# Mutating a nanobody against an Ada metal-binding domain protein

The target was the Ada DNA repair metal-binding domain-containing protein from Pontibacterium.

Target sequence: MPSIQEMREAVKKRDASMDGLFFYGVVTTGIVCKPSCSSRSAKPENLRFFADMEAASIVGFRPCKRCQPA

Starting nanobody, numbered sequentially along the chain: QVQLQESGGGLVQAGGSLRLSCAASGRTSSLIAMGWFRQAPGKEREFVAAVFLVDGEAYYADSVKGRFTISRDNAKNTVFLQMNSLKPEDTAVYYCAGKDGPGRIVREEDYAYWGKGTQVTVSS

The two are predicted to dock like this:
Amino acid sequence: MPSIQEMREAVKKRDASMDGLFFYGVVTTGIVCKPSCSSRSAKPENLRFFADMEAASIVGFRPCKRCQPA
Amino acid sequence: QVQLQESGGGLVQAGGSLRLSCAASGRTSSLIAMGWFRQAPGKEREFVAAVFLVDGEAYYADSVKGRFTISRDNAKNTVFLQMNSLKPEDTAVYYCAGKDGPGRIVREEDYAYWGKGTQVTVSS
């Protein structure tokens, strides 16, 4: 996975070149997304980062229906 | 089924500390997260803190960040809430809650199991 700083920047910029390298979960919504997701920005402190969708699923995140990261 | 039992509540002066415990029994392997909610008289119950049991990642309400710490034991059956720098507005019944399915760790309706609550009173 990229560094925490790199992943935060990619999510902020909705950087599609990072899609598939990591996923992020929003703890306030319970939703996991890919970096390029067009959904509303979450505060950085509400993000968890995952190497793959299985890791996100294990802790109870559901895939975003908008960006379909799986 | 999972049963939750809180302990450690009581009366404390403002600025003081308390440590709450919540012991889970029953089918505890189904739990994904455990957390604490609180309800002051006349107010809605509100999220305080939660911890993901698999890896110990914790999340806090803004009102308690820096003052409260949630942790879990090695067996992942017990969570603790260390409450420091207590204020009169922290006075409430504190409920332990357990989550066994997908959802939002900050939303009480996504928690399936609840303790009876323990009273915390902070005098000025």

All structures and binding effects described here were predicted by a model, not observed in experiments.

## CDR3 and the target loop at V27 and T28

The first mutant, R104D+V106F+R107K, altered the binder's CDR3. The original residues had no assignable contacts, because the starting nanobody could not be placed reliably on the target. The combination was computed to be strongly favorable and became the current lead. Binder D104 now lay against target T28, with a hydrogen bond joining their backbones, while binder F106 covered target V27 and T28. Binder K107 made no lasting contact. Backbone pairing backed by an aromatic ring plausibly anchored the loop, although no single mutation could be given the credit.

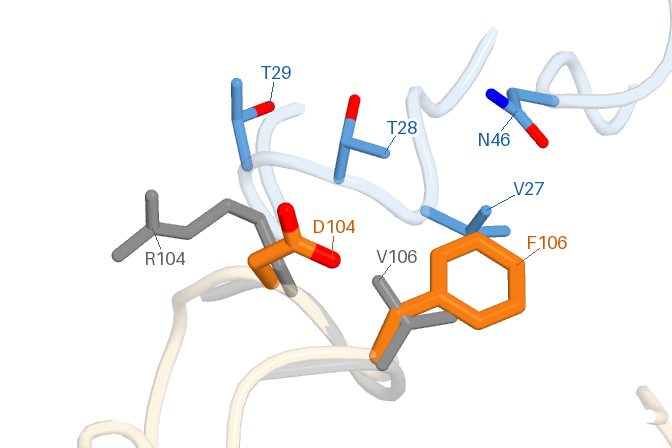
R104D+V106F near target V27, T28, T29 and N46, with the old binder laid onto the new pose (old side chains gray, new ones orange, target residues blue). Dashes in these pictures mark polar contacts in a single prediction; the discussion ignores those that don't recur across predictions.

D104E lengthened the binder residue paired with target T28 by one methylene group. Although the charge was unchanged, the effect was computed to be strongly unfavorable. No dependable binding mode remained, suggesting that the length or backbone preference of aspartate mattered, and that negative charge alone was insufficient.

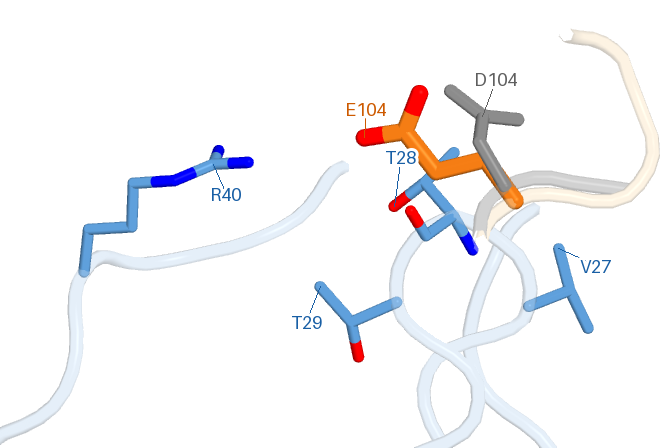
D104E laid onto the current lead's pose, beside target V27, T28, T29 and R40.

D55Q+G103D+D104Y changed binder D55, which formed a salt bridge from CDR2 to target R48, together with G103 and D104, whose backbones bonded to target T28, T29 and G30. This mutant was computed to be highly unfavorable, and its position on the target became uncertain. Neutralizing the salt bridge and crowding the paired backbones were both possible causes.

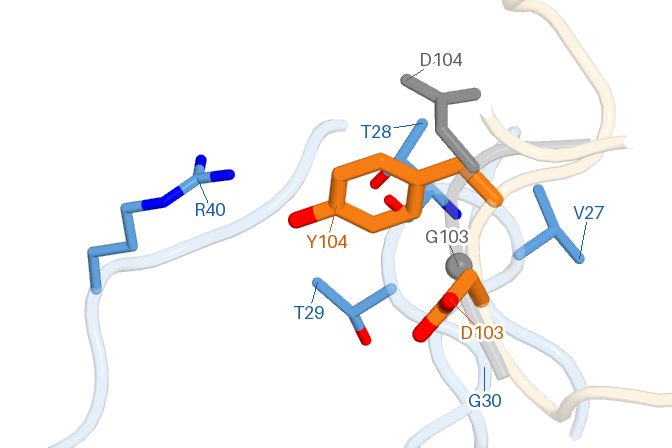
G103D+D104Y superimposed on the current lead's pose, with target V27, T28, T29, G30 and R40.

## Positions in and around CDR1 and CDR3

D100A removed a carboxylate from a CDR3 residue that had no persistent contact with the target. The mutation was computed to be unfavorable and was dropped. Alanine made no steady contact either, so the interface did not explain the loss.

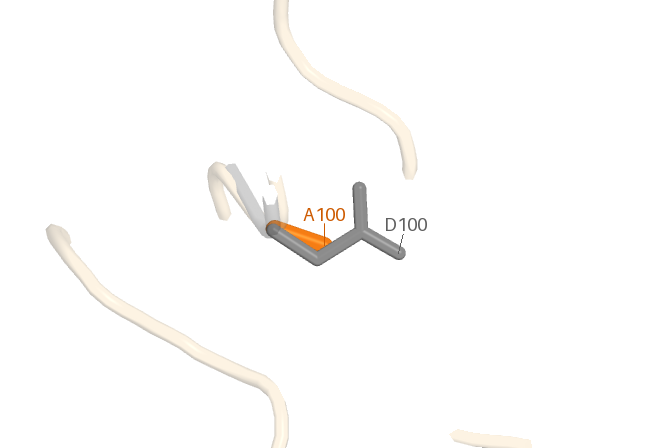
D100A, with no target residue near enough to be drawn.

A33V enlarged a CDR1 residue that likewise lacked a steady partner on the target. Computed to be favorable, it was carried into the current lead. Valine gained no target contact; it may have supported the binder's own loops, but the contacts offered no evidence for this.

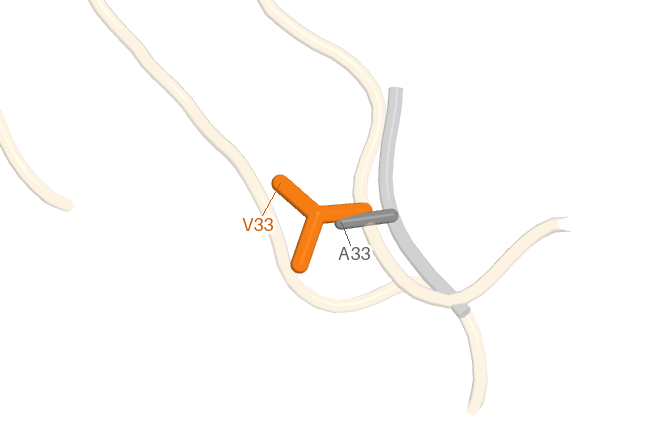
A33V, with no target residue within drawing range.

D104P+I105A+E109K replaced the binder residues paired with target T28 and V27, respectively, and a glutamate with no regular contact. The result was computed to be strongly unfavorable, with no well-defined complex. Proline lacks an amide hydrogen and restricts the backbone, while alanine offers little nonpolar surface, so either could have undermined the pairing.

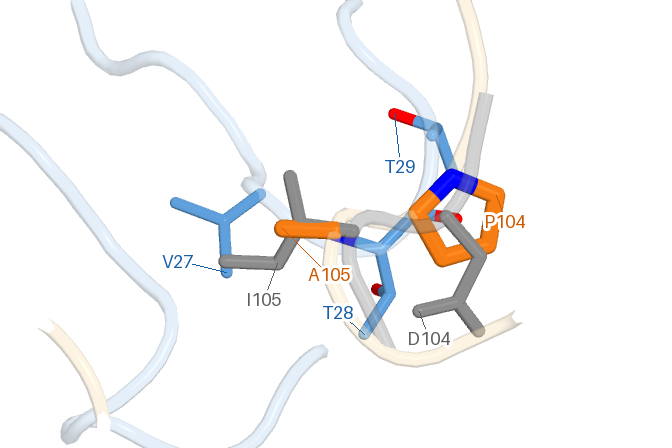
D104P+I105A laid onto the current lead's pose, beside target V27, T28 and T29.

## CDR2 at target R48 and the CDR3 backbone

E57V changed a CDR2 glutamate that rested against target R48. This substitution was computed to be favorable and joined the current lead. Binder V57 lay against the same arginine. Since the glutamate had formed no salt bridge there, valine probably preserved the packing without the cost of partly burying a charge.

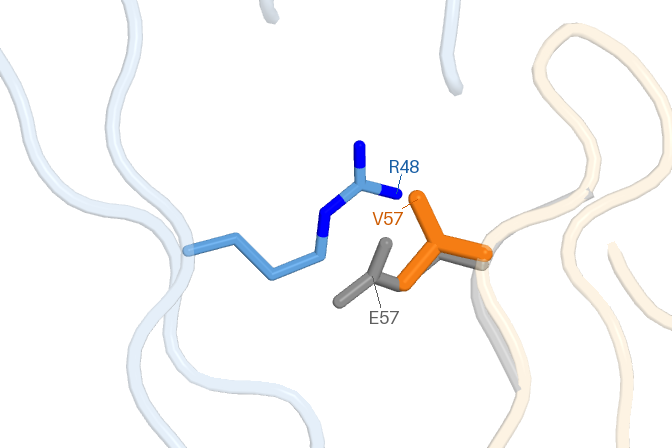
E57V beside target R48.

G103N added a side chain to the binder glycine whose backbone bonded to target T29 and G30. The change was computed to be strongly unfavorable. Binder N103 touched target T29, but the glycine's hydrogen bonds were gone. Nearby, binder P102 exchanged its contact with target R62 for one with G60, and binder D104 gained a backbone bond to target V27. The rearrangement suggested that the original pairing depended on glycine's small size or conformational freedom.

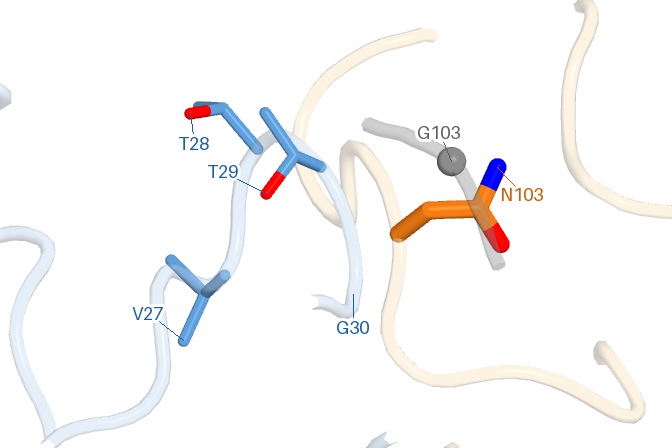
G103N with target V27, T28, T29 and G30.

D104N+I105Y+F106Y altered the CDR3 stretch that lay along target V27 and T28. Together the mutations were computed to be highly unfavorable, and the binder had no reliable placement. Lost charge, added bulk or new hydroxyl groups near a nonpolar contact could each have contributed.

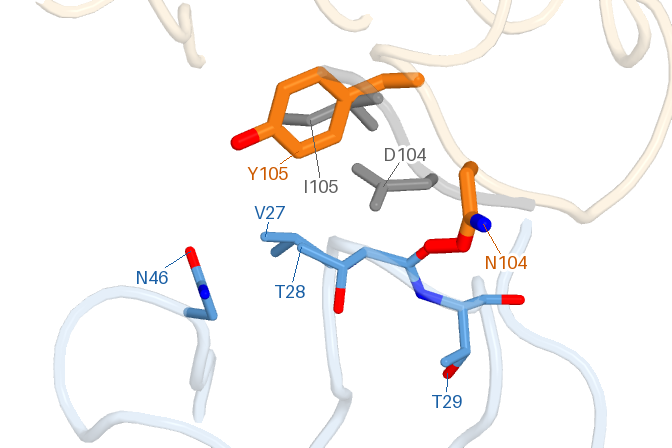
D104N+I105Y with target V27, T28, T29 and N46.

I32T+V57E+D104Y involved every CDR, at residues touching target G60, R48 and T28, respectively. It was computed to be strongly unfavorable, and no new contacts could be assigned. The mutant reversed the helpful E57V and replaced the sensitive D104, which left the role of I32T unresolved.

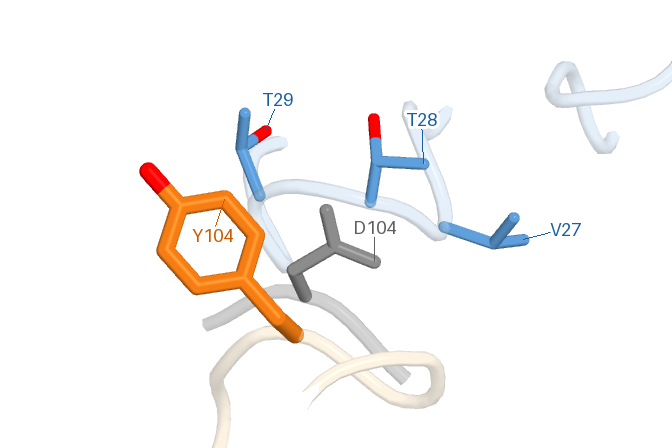
D104Y beside target V27, T28 and T29.

## Side chains around target V27 and I58 to G60

Y59W enlarged the CDR2 aromatic residue that leaned on target V27. The larger ring was computed to be strongly unfavorable. Binder W59 nevertheless kept that contact, reached target R48 and donated a hydrogen bond to the backbone of target E45. These gains did not explain the result; perhaps the indole fitted the site less comfortably than tyrosine did.

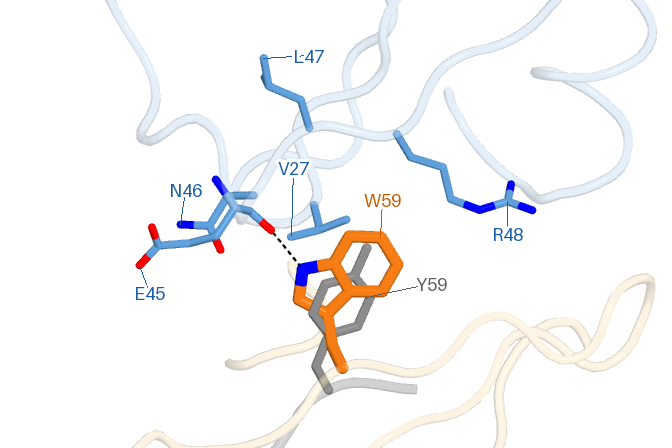
Y59W among target V27, E45, N46, L47 and R48.

I32T+Y59L+D104L replaced binder residues in contact with target G60, V27 and T28, respectively. This set, too, was computed to be highly unfavorable. The model found no convincing arrangement of the complex, possibly because leucine could reproduce neither the flat ring of tyrosine nor the short polar group of aspartate.

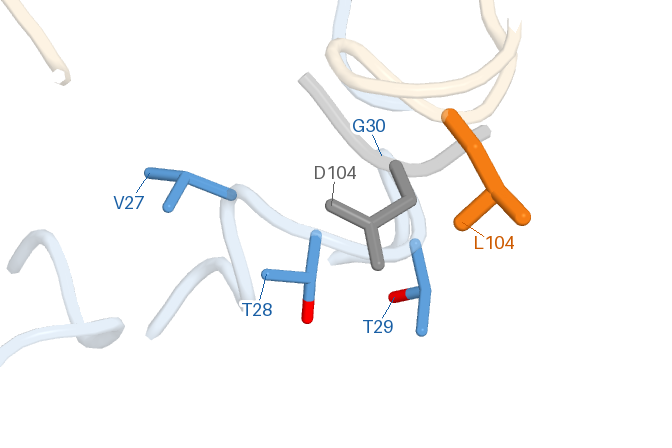
D104L with target V27, T28, T29 and G30.

I105L moved a branch point in the binder residue that both touched target V27 and bonded to its backbone. The exchange was computed to be essentially neutral, and the current lead kept isoleucine. Leucine made the same contacts, implying that a similar hydrophobic volume was enough here.

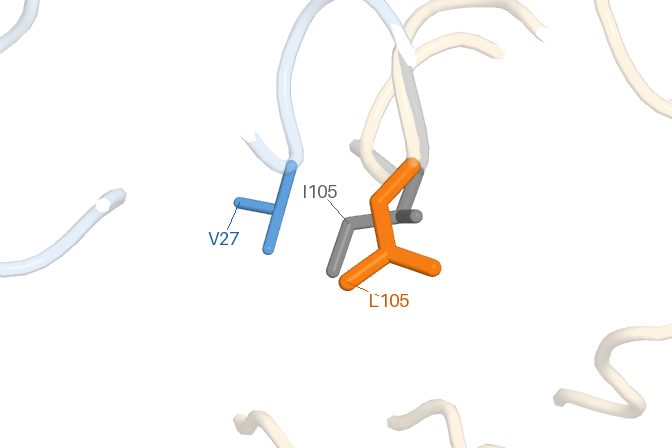
I105L against target V27.

I32E+D55Y+I105A altered the binder's contact with target G60, its salt bridge to target R48 and its packing against target V27. The combined effect was computed to be strongly unfavorable, leaving the binding mode undefined. Loss of hydrophobic surface and of the charge pair offered likely, but inseparable, explanations.

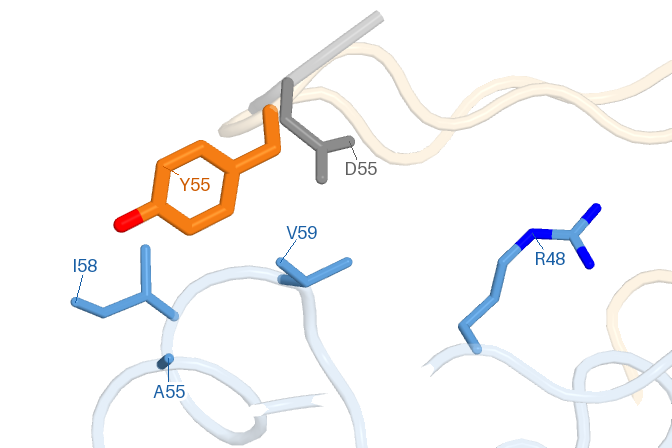
D55Y near target R48, A55, I58 and V59.

Y59M put a flexible chain in place of the binder ring resting on target V27. Methionine was computed to be strongly unfavorable, and it only grazed that valine. Taken with the tryptophan mutant, this suggested that the site suited tyrosine's particular size and shape more than hydrophobicity in general.

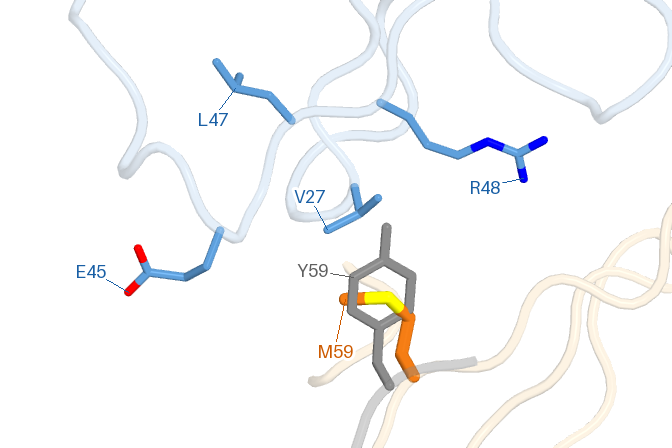
Y59M with target V27, E45, L47 and R48.

V54K+V57E+D104R placed long, charged side chains where binder V54 had met target I58 and V59, binder V57 had met target R48, and binder D104 had paired with target T28. The mutant was computed to be highly unfavorable and could not be positioned with confidence. Lysine probably suited the nonpolar helical patch poorly, though the other mutations also disturbed sensitive positions.

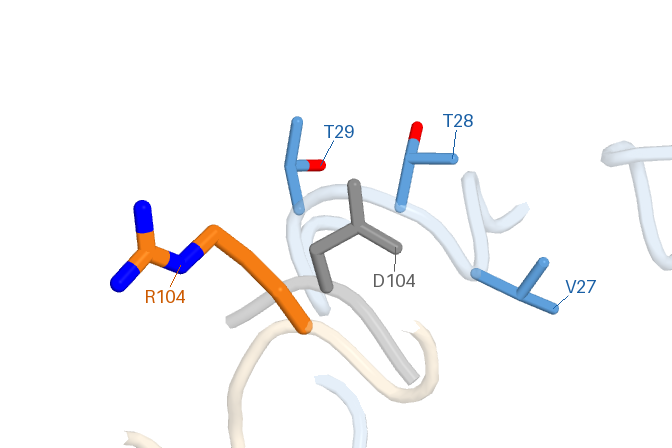
D104R beside target V27, T28 and T29.

## The interface as a whole

The best design carried A33V+E57V+R104D+V106F+R107K, a combination computed to be strongly favorable relative to the start, with a confidently predicted interface.

Final sequence: QVQLQESGGGLVQAGGSLRLSCAASGRTSSLIVMGWFRQAPGKEREFVAAVFLVDGVAYYADSVKGRFTISRDNAKNTVFLQMNSLKPEDTAVYYCAGKDGPGDIFKEEDYAYWGKGTQVTVSS

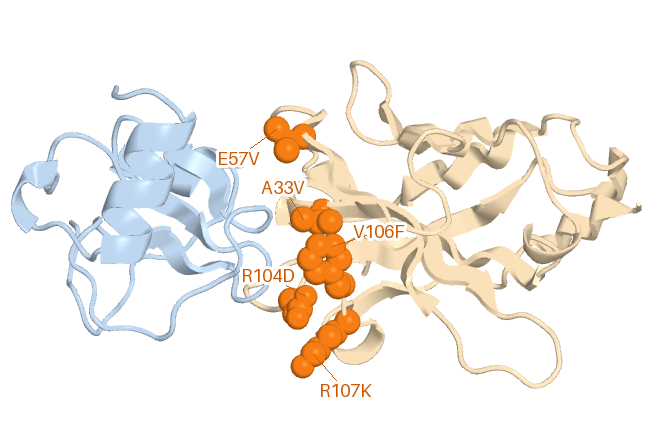
The whole final complex, with the target pale blue, the binder pale orange and side chains that differ from the start as orange spheres.

The predictions favored a binder whose residues 103 to 105 paired, backbone to backbone, with target V27 to G30. They preferred glycine at 103, aspartate at 104, and isoleucine or leucine at 105. On either side, binder P102 met target G30 and R62, and the ring of binder F106 covered target V27 and T28.

In CDR2, the favored design used D55 to pair with target R48, an uncharged V57 against the same arginine, and Y59 against target V27. Further nonpolar contact came from binder F52 on target V27, V59 and F61, binder V54 on target I58 and V59, and binder I32 on target G60, although these side chains were never tested singly. Outside the direct contacts, binder V33 and D100 were each preferred to alanine.

The predictions argued against adding a side chain at binder position 103, lengthening D104, restoring glutamate at 57, or exchanging Y59 for a larger ring or a flexible chain. Neither a conserved charge nor additional contacts guaranteed that predicted binding would hold.